Recognition of a RelE/StbE family toxin by a nanobody

A site made of a β-strand and neighbouring helices poses a double chemical problem. The strand offers backbone groups that need precisely aligned hydrogen-bond partners, while the helices mix nonpolar and charged side chains that need complements in shape and charge. Here the site belongs to a type II toxin-antitoxin mRNA interferase toxin of the RelE/StbE family, from Levilactobacillus, and the binder is a nanobody.

Target sequence: MTYGRIWIMRIKSSPLFSRQYKRLEKKHFPVKLIQPAVTAIVIQDKLALRRLHDHALHNNWAGFRELHPAGKLDNWIMIYNIIEDDGLVLTLVQTGDHKNVLGI

Starting nanobody: EVQLAESGGGLVEPGGSLRLSCAASGRVSSILFMGWGRQAPGKQRELVATILSDGSIYYVDSVKGRFTISRDNAKNTVYLQMNSLKPEDTAVYYCNALWRIGPLDGIFSWGQGTQVTVSS

Predicted complex (target, then binder):
């Protein structure tokens, strides 16, 4: 059976992501870079995702992915997942400093 | 609530050309990008071409140099010019769009599709 009836991906931000986004904006992070990162995920732009260091997370974070909206030389990350729930749901889970988000 | 209507599919010989159109209606000012995907029989859907609102363009490698995506902003319509068509391009071609429903929220959705068949 094809996925012919699964023609929607919903992009949602968690309440925590939204709060962290606002906090980064107040700290003068270039939060506008989050939209190009989301676009790269949606269109499966492999080159862009590679430049963003997109990769799967493991262990307690299995099923989640992380990327760096500004690229490889900073601590700013974005965590997301994609699940099937009557279509696809891309959830923007957390964003911020790697230590504070992942607690490592 | 963006509606997508594809047209322009058909039967064509190898080496031939087709031009697909996709008109968007509804909340068209909320569209962040539009594009095309395709699904061949028994295969997974693949993204083919995308044009962003800033004019940036993406193609899957298998169509580079043969397919051209373009947009008419006045008509909220995107086109896919398909040249040098091969039998492996046979698929249902679907228009897609990402559109905003909130500051960080959106929907990526697809149209009903138009059949392209390339056979000798």
């Amino acid at each position: 059976m094809t996925y012919g009836r699964i023609w929607i991906m919903r992009i949602k931000s968690s309440p925590l992501f939204s709060r962290q986004y606002k906090r980064l904006e107040k700290k003068h992070f270039p939060v506008k870079l989050i939209q190009p990162a989301v676009t790269a995920i949606v269109i499966q732009d492999k080159l862009a995702l590679r430049r963003l260091h997109d990769h799967a997370l493991h262990n307690n974070w299995a099923g989640f992915r992380e990327l760096h909206p500004a690229g490889k030389l900073d601590n700013w990350i974005m965590i997301y997942n994609i699940i099937e729930d009557d279509g696809l749901v891309l959830t923007l889970v957390q964003t911020g400093d790697h230590k504070n988000v992942l607690g490592i | 609530e963006v509606q997508l209507a594809e047209s322009g599919g058909g039967l064509v010989e190898p080496g031939g050309s087709l031009r697909l159109s996709c008109a968007a209606s509804g909340r068209v000012s909320s569209i962040l990008f539009m594009g095309w995907g395709r699904q061949a029989p028994g295969k997974q859907r693949e993204l083919v071409a995308t044009i962003l609102s800033d004019g940036s363009i993406y193609y899957v490698d298998s169509v580079k140099g043969r397919f051209t995506i373009s947009r008419d902003n006045a008509k909220n319509t995107v086109y896919l010019q398909m040249n040098s068509l091969k039998p492996e391009d046979t698929a249902v071609y679907y228009c897609n769009a990402l559109w905003r429903i909130g500051p960080l929220d959106g929907i990526f959705s697809w149209g009903q599709g138009t059949q392209v068949t390339v056979s000798s």

All structures and binding changes described here are computational predictions, not observations. Numbering is sequential along each chain rather than by an antibody scheme. Substitutions are always in the binder, and each step modifies the reference, the best design so far, which at first is the starting nanobody.

1. The substitutions are L52F, L104M, F108L and S109Q. Leu52 in CDR2 rests on target Thr39. In CDR3, Leu104 lies against target Ser13, Phe17 and Tyr21, Phe108 pairs its backbone with target Met9 while covering Met9 and Val42, and Ser109 grazes the target. With these changes, the predicted association deteriorates sharply. No reliable complex emerges. Reshaping two nonpolar contacts at once may be responsible, but the substitutions cannot be judged separately.

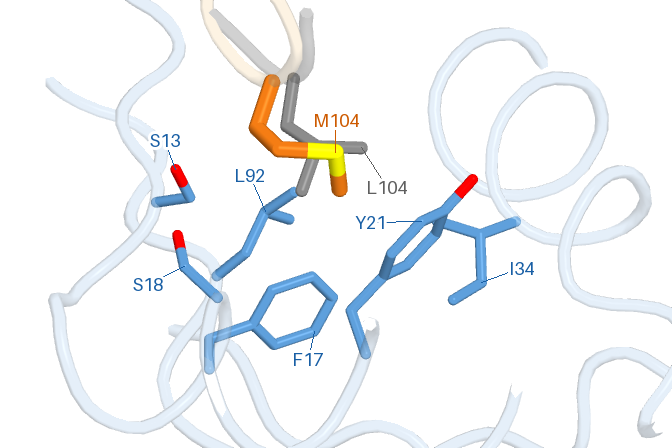
L104M, overlaid on the earlier pose, near target Ser13, Phe17 and Tyr21, with the old side chain gray, the new one orange and target residues blue. The close-ups each come from a single predicted structure, whose polar contacts are dashed; the discussion ignores those that don't recur across predictions.

2. F33I, Y58F, L104E and F108I alter the same two CDR3 sites along with Phe33 in CDR1, which covers target Thr39, Val42 and Ile43, and Tyr58 in CDR2, which meets target Ile43 and Asp45. Computed affinity stands far below that of the reference, and the binding geometry is uncertain. One plausible cost is stripping water from a glutamate placed beside target Phe17.

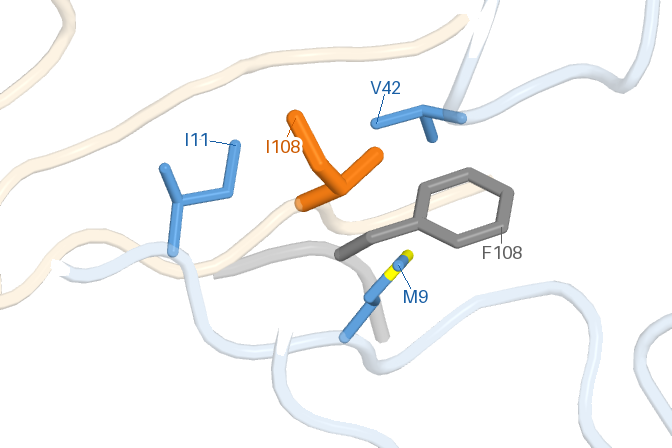
F108I with target Met9, Ile11 and Val42.

3. F33L and L98F exchange an aromatic and an aliphatic side chain. Phe33 spans target Thr39, Val42 and Ile43, whereas Leu98 in CDR3 only skims target Ile11 and Gln35. Carrying both, the binder forms a stronger predicted interaction and becomes the reference. Leu33 retains only Ile43, but Phe98 reaches Ile11, Val38 and Val42. The relocated ring probably fills the nonpolar space between strand and helix better, outweighing the lost contacts of Tyr58 with target Ile43 and Asp105 with target Lys12. Neither substitution is tested alone.

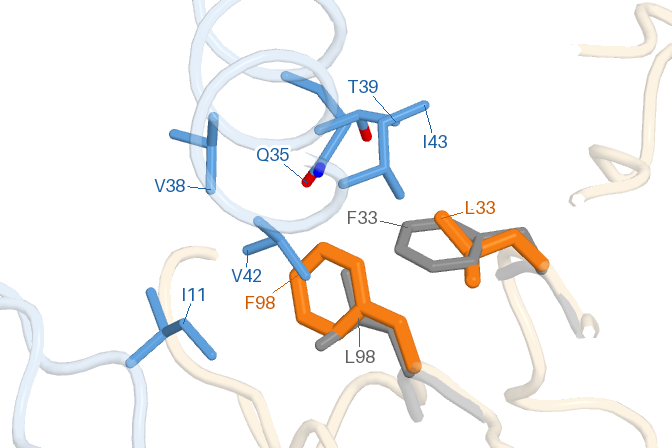
L98F and F33L with target Ile11, Val38, Val42 and Ile43.

4. T50S, F98S, L104E and F108W affect Thr50 in CDR2, which touches target Ile43, the newly placed Phe98, Leu104 beside target Phe17, and Phe108 over target Val42. The set is likely a major setback, and it yields no dependable structure. Three substitutions remove nonpolar surface or add charge, and the larger tryptophan apparently cannot compensate.

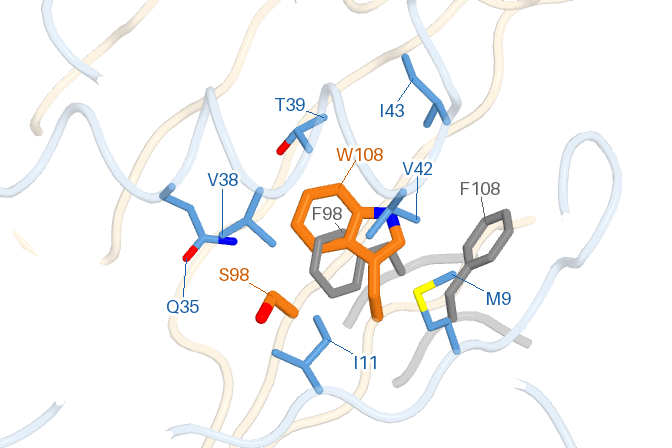
F108W and F98S with target Met9, Ile11, Val38 and Val42.

5. G106V and F108L change two CDR3 residues whose backbones hydrogen-bond to the target strand, at Ile11 and Met9 respectively. Calculation suggests much poorer binding, with no credible placement of the nanobody. Leucine may cover target Val42 less well than a flat ring, or valine, which branches next to the backbone, may crowd the pairing.

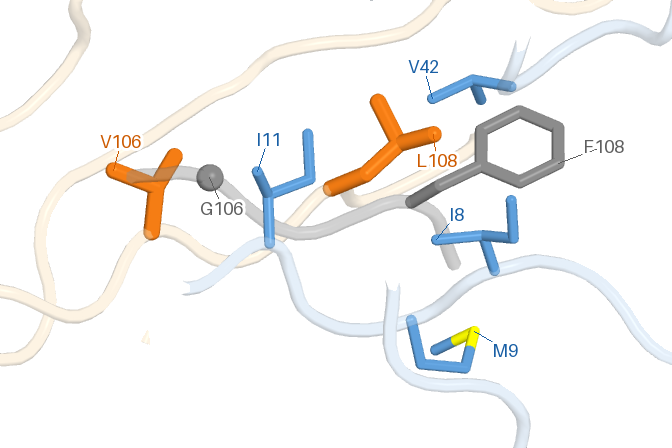
F108L and G106V with target Met9, Ile11 and Val42.

6. The next substitutions are L32R, T50D, L104W and S109D. Leu32 in CDR1 brushes target Gln35, and Ser109 brushes target Trp7 and Ile8, while Thr50 and Leu104 hold their nonpolar contacts. With this set, the modelled association deteriorates greatly, and no trustworthy geometry results. A carboxylate against target Ile43 would be poorly solvated, and tryptophan may be too large for the place of Leu104.

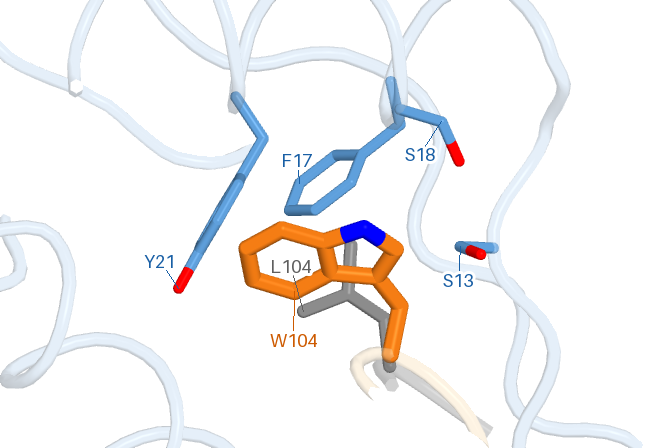
L104W, overlaid on the earlier pose, near target Ser13, Phe17 and Tyr21.

7. R100Q, L104N, G106H and I107L all fall in CDR3. Arg100 hydrogen-bonds to target Gln35, Leu104 meets target Phe17 and Tyr21, Gly106 pairs with target Ile11, and Ile107 leans on target Ile8. Predicted affinity stands well below that of the reference. The complex is poorly defined, so explanations are tentative, but asparagine is an unpromising partner for the aromatic surface that leucine covers.

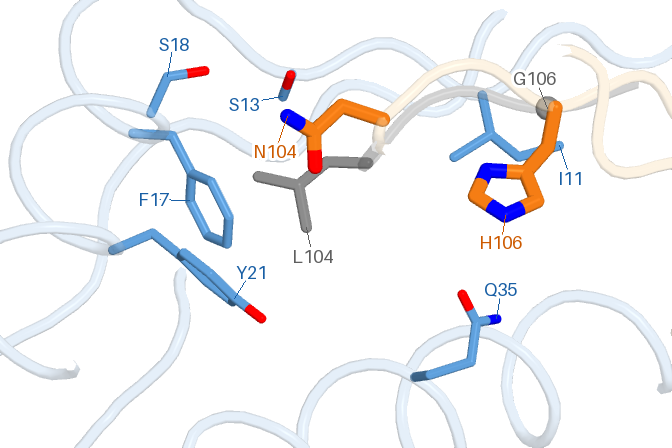
L104N and G106H, overlaid on the earlier pose, near target Ile11, Phe17, Tyr21 and Gln35.

8. S53N, Y58K, P103E and G106Y involve residues with little side-chain contact. Ser53 and Pro103 have no lasting partner, Tyr58 now only grazes target Ile43 and Gln44, and Gly106 binds through its backbone. Carrying these four, the binder forms a stronger computed interaction and becomes the reference. Lys58 makes a salt bridge with target Asp45. Glu103 makes another with target Lys22 and both touches and hydrogen-bonds to Tyr21, although the like-charged Glu25 is close. Tyr106 keeps the backbone bond and lays its ring against target Ile11, Gln35 and Val38, while Asn53 remains unengaged. Elsewhere, Leu32 settles on target Gln35 as Arg100 loses its bond there, Phe98 trades target Val38 for Thr39, and Leu52 leaves Thr39. The gain probably comes from adding charge pairs and buried surface to an intact strand pairing, though it cannot be apportioned.

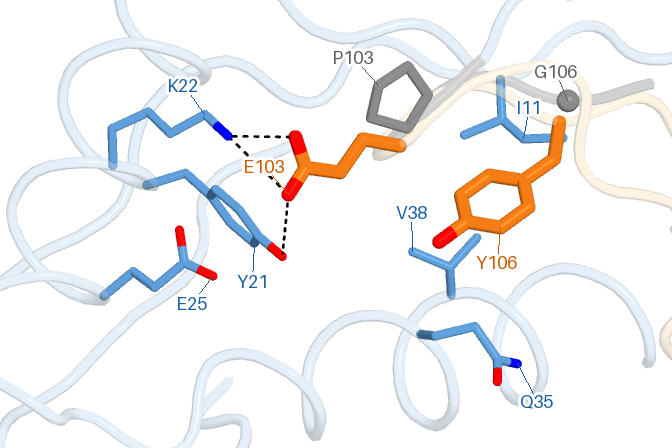
G106Y and P103E with target Ile11, Tyr21, Lys22, Glu25, Gln35 and Val38.

9. L33E, L104W, I107T and F108G replace four nonpolar residues. Leu33 contacts target Ile43, Leu104 target Phe17 and Tyr21, Ile107 target Ile8, and Phe108 target Tyr3 and Val42. The combination is likely a severe setback, and it gives no reliable complex. Glycine removes a ring and loosens the paired strand, which could add to the cost of placing glutamate beside Ile43.

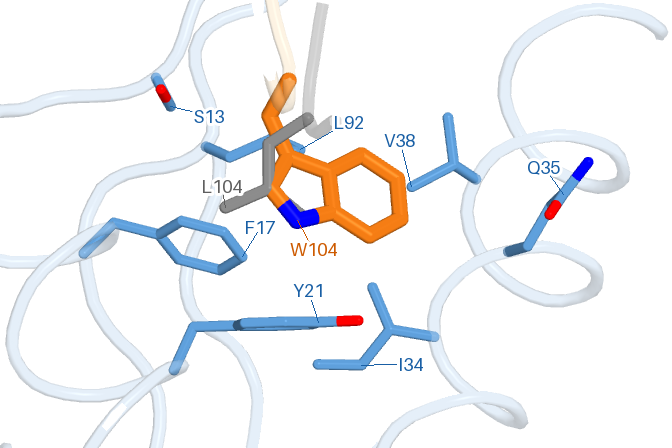
L104W with target Ser13, Phe17, Tyr21 and Ile34.

10. R100Y replaces an arginine that now just skims target Gln35, and I107V removes one carbon from the side chain resting on target Ile8. Modelling suggests far poorer binding. Tyr100 is equally marginal, Val107 loses steady contact, and the nanobody shifts. Framework Arg45 gives up its hydrogen bonds to the backbone of target Gly4 and Ile6, and Leu47 moves from target Gln44 to Trp7. Despite a few new contacts, the result hints that Ile107 helps to position the binder, although Tyr100 may contribute to the loss.

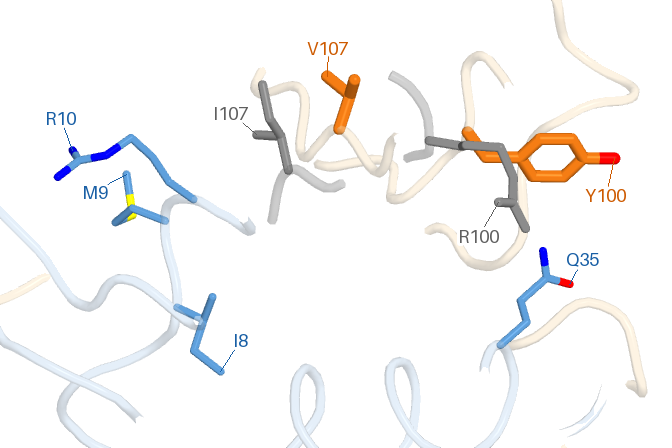
I107V and R100Y with target Ile8, Arg10 and Gln35.

11. T50R enlarges the residue touching target Ile43, and Y106F removes the hydroxyl from the ring lying on target Ile11, Gln35 and Val38. With this pair, the predicted association deteriorates markedly, and the geometry is unresolved. Tyr106 shows no side-chain hydrogen bond in the reference, so a long, charged arginine beside Ile43 is the readier explanation, though a role for the hydroxyl is not excluded.

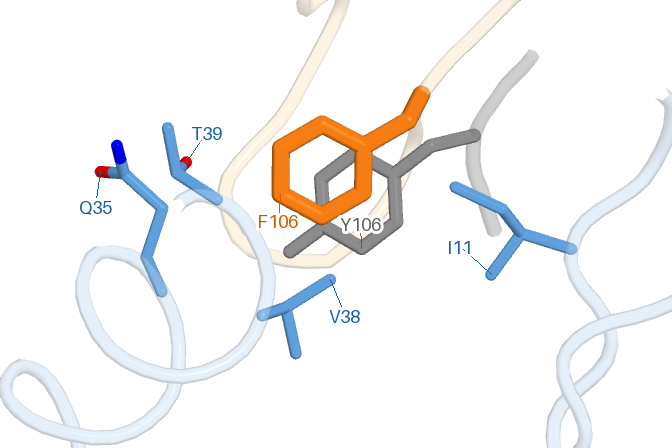
Y106F with target Ile11, Gln35 and Val38.

12. E103W and S109V replace two polar residues. Glu103 engages target Tyr21 and Lys22, and Ser109 now hydrogen-bonds to the backbone of target Trp7. Computed affinity stands below that of the reference. Trp103 lies against target Ser18, Tyr21 and Lys22, and Val109 against target Ile8, but the salt bridge and both residues' hydrogen bonds are gone, as is the bond from Asp105 to the target Ser13 backbone. Added nonpolar contact apparently fails to repay these polar losses.

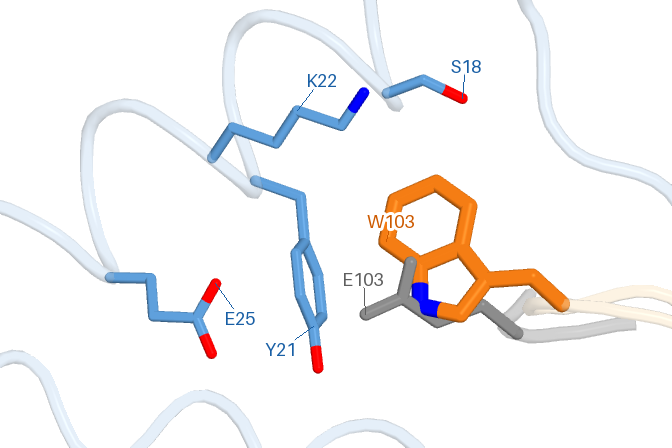
E103W with target Ser18, Tyr21, Lys22 and Glu25.

13. L33Y, Y106N, F108M and S109E alter Leu33, beside target Ile43, and three residues that hydrogen-bond to the target backbone at Ile11, Met9 and Trp7. Carrying them, the binder forms a much weaker predicted interaction, with no well-defined orientation. Backbone pairing remains chemically possible, but losing the rings at 106 and 108 may deprive it of support.

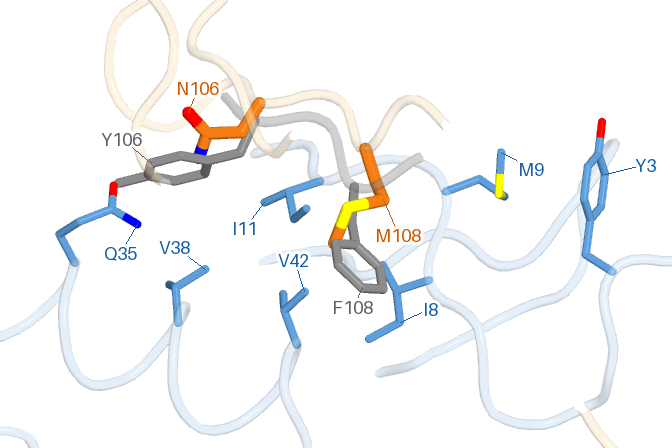
Y106N and F108M with target Tyr3, Met9, Ile11, Val38 and Val42.

14. L33E, T50K, F98Y and I107Y change both the Leu33 and Thr50 contacts with target Ile43, the Phe98 contact with target Thr39 and Val42, and the Ile107 contact with target Ile8. The set is likely a large setback, and no dependable complex appears. Each substitution brings a charge or hydroxyl to a largely nonpolar contact, where lost hydration would be hard to recover.

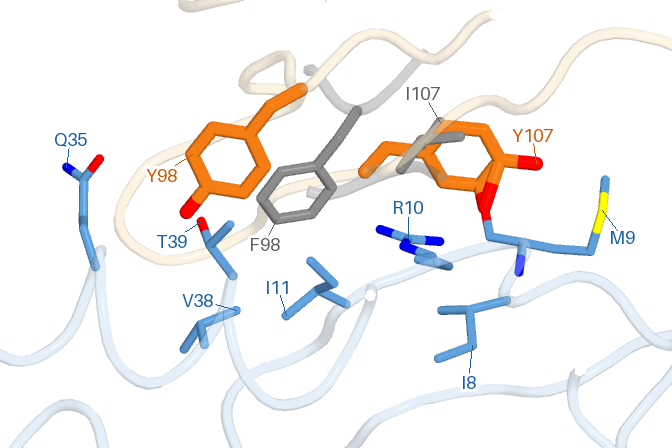
F98Y and I107Y with target Ile8, Ile11, Val38 and Thr39.

15. T50R, L104I, D105Y and I107V replace Thr50 at target Ile43, Leu104 at target Phe17 and Tyr21, Asp105 at the target Ser13 backbone, and Ile107 at target Ile8. Calculation suggests much poorer binding. The nanobody shifts, with Arg50 lying on target Trp7 and Ile43, Ile104 leaving Phe17 for Ser18, and Tyr105 hydrogen-bonding to Ser18. Leu33 loses Ile43. As in step 10, Val107 has no steady partner and Arg45 loses both bonds to the target backbone, which strengthens the suspicion that the shared I107V unsettles the binder.

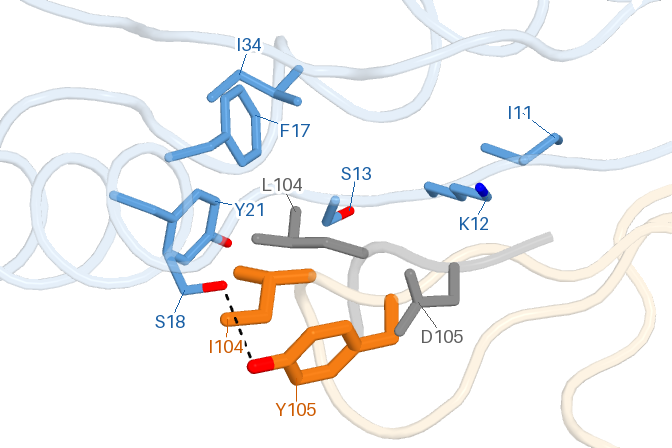
L104I and D105Y with target Ser13, Phe17, Ser18 and Tyr21.

16. L104G removes the side chain lying on target Ser13, Phe17 and Tyr21, and F108Y adds a hydroxyl to the ring touching target Tyr3 and Val42. With these two, the modelled association deteriorates steeply. Tyr108 keeps the Met9 pairing and Val42 contact, exchanging Tyr3 for Ile43. Gly104 merely skirts the target strand, and Glu103 loses its salt bridge and its close fit against Tyr21, losses that new hydrogen bonds from Arg45 and Tyr106 apparently cannot offset. Leu104 may therefore also steady its neighbour, although the effect of Tyr108 is not separated.

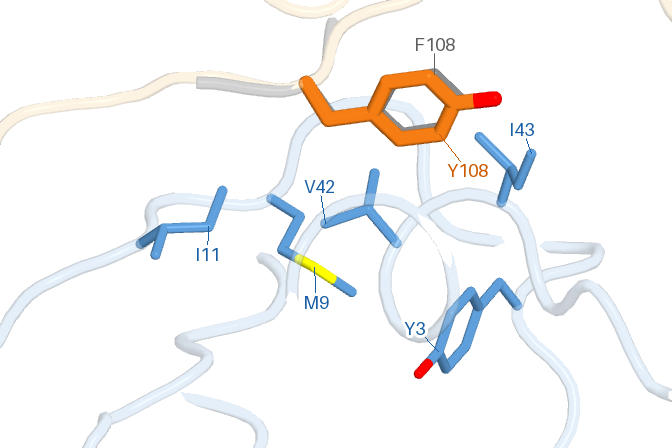
F108Y with target Tyr3, Met9, Val42 and Ile43.

The best design is that of step 8. It carries F33L, S53N, Y58K, L98F, P103E and G106Y, has a confidently modelled interface, and is predicted to bind far better than the starting nanobody.

Final nanobody: EVQLAESGGGLVEPGGSLRLSCAASGRVSSILLMGWGRQAPGKQRELVATILNDGSIKYVDSVKGRFTISRDNAKNTVYLQMNSLKPEDTAVYYCNAFWRIGELDYIFSWGQGTQVTVSS

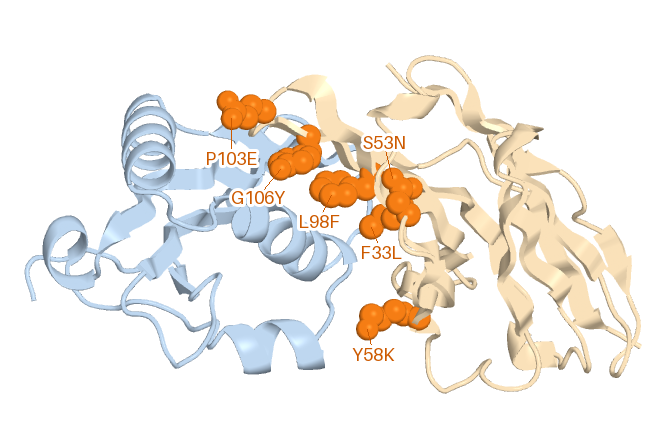
The final complex, with the target pale blue, the binder pale orange and side chains that differ from the start as orange spheres.

For this target, the predictions favor a binder that pairs the backbones of residues 106, 108 and 110 with target Ile11, Met9 and Trp7 and surrounds that pairing with fitted nonpolar groups. These are aromatic rings at 98, 106 and 108 facing the helix that bears target Val38 and Val42, leucine at 104 against target Phe17 and Tyr21, and isoleucine at 107 against target Ile8. Compact, uncharged Leu33 and Thr50 suit target Ile43. The framework also takes part, with Arg45, Tyr94 and Trp110 gathered around target Trp7. Charge is favored where it has a partner, as with Lys58 opposite target Asp45 and Glu103 opposite target Lys22, and Asp105 and Ser109 supply hydrogen bonds to the target backbone.

The predictions disfavor charge beside target Ile43, shortening Ile107, and trading polar bonds for bulk. Every variant that replaces Leu104 or Phe108 fares much worse, even with conservative choices. Because substitutions always come in groups, these preferences are inferences from recurring patterns, and none is established for a single residue.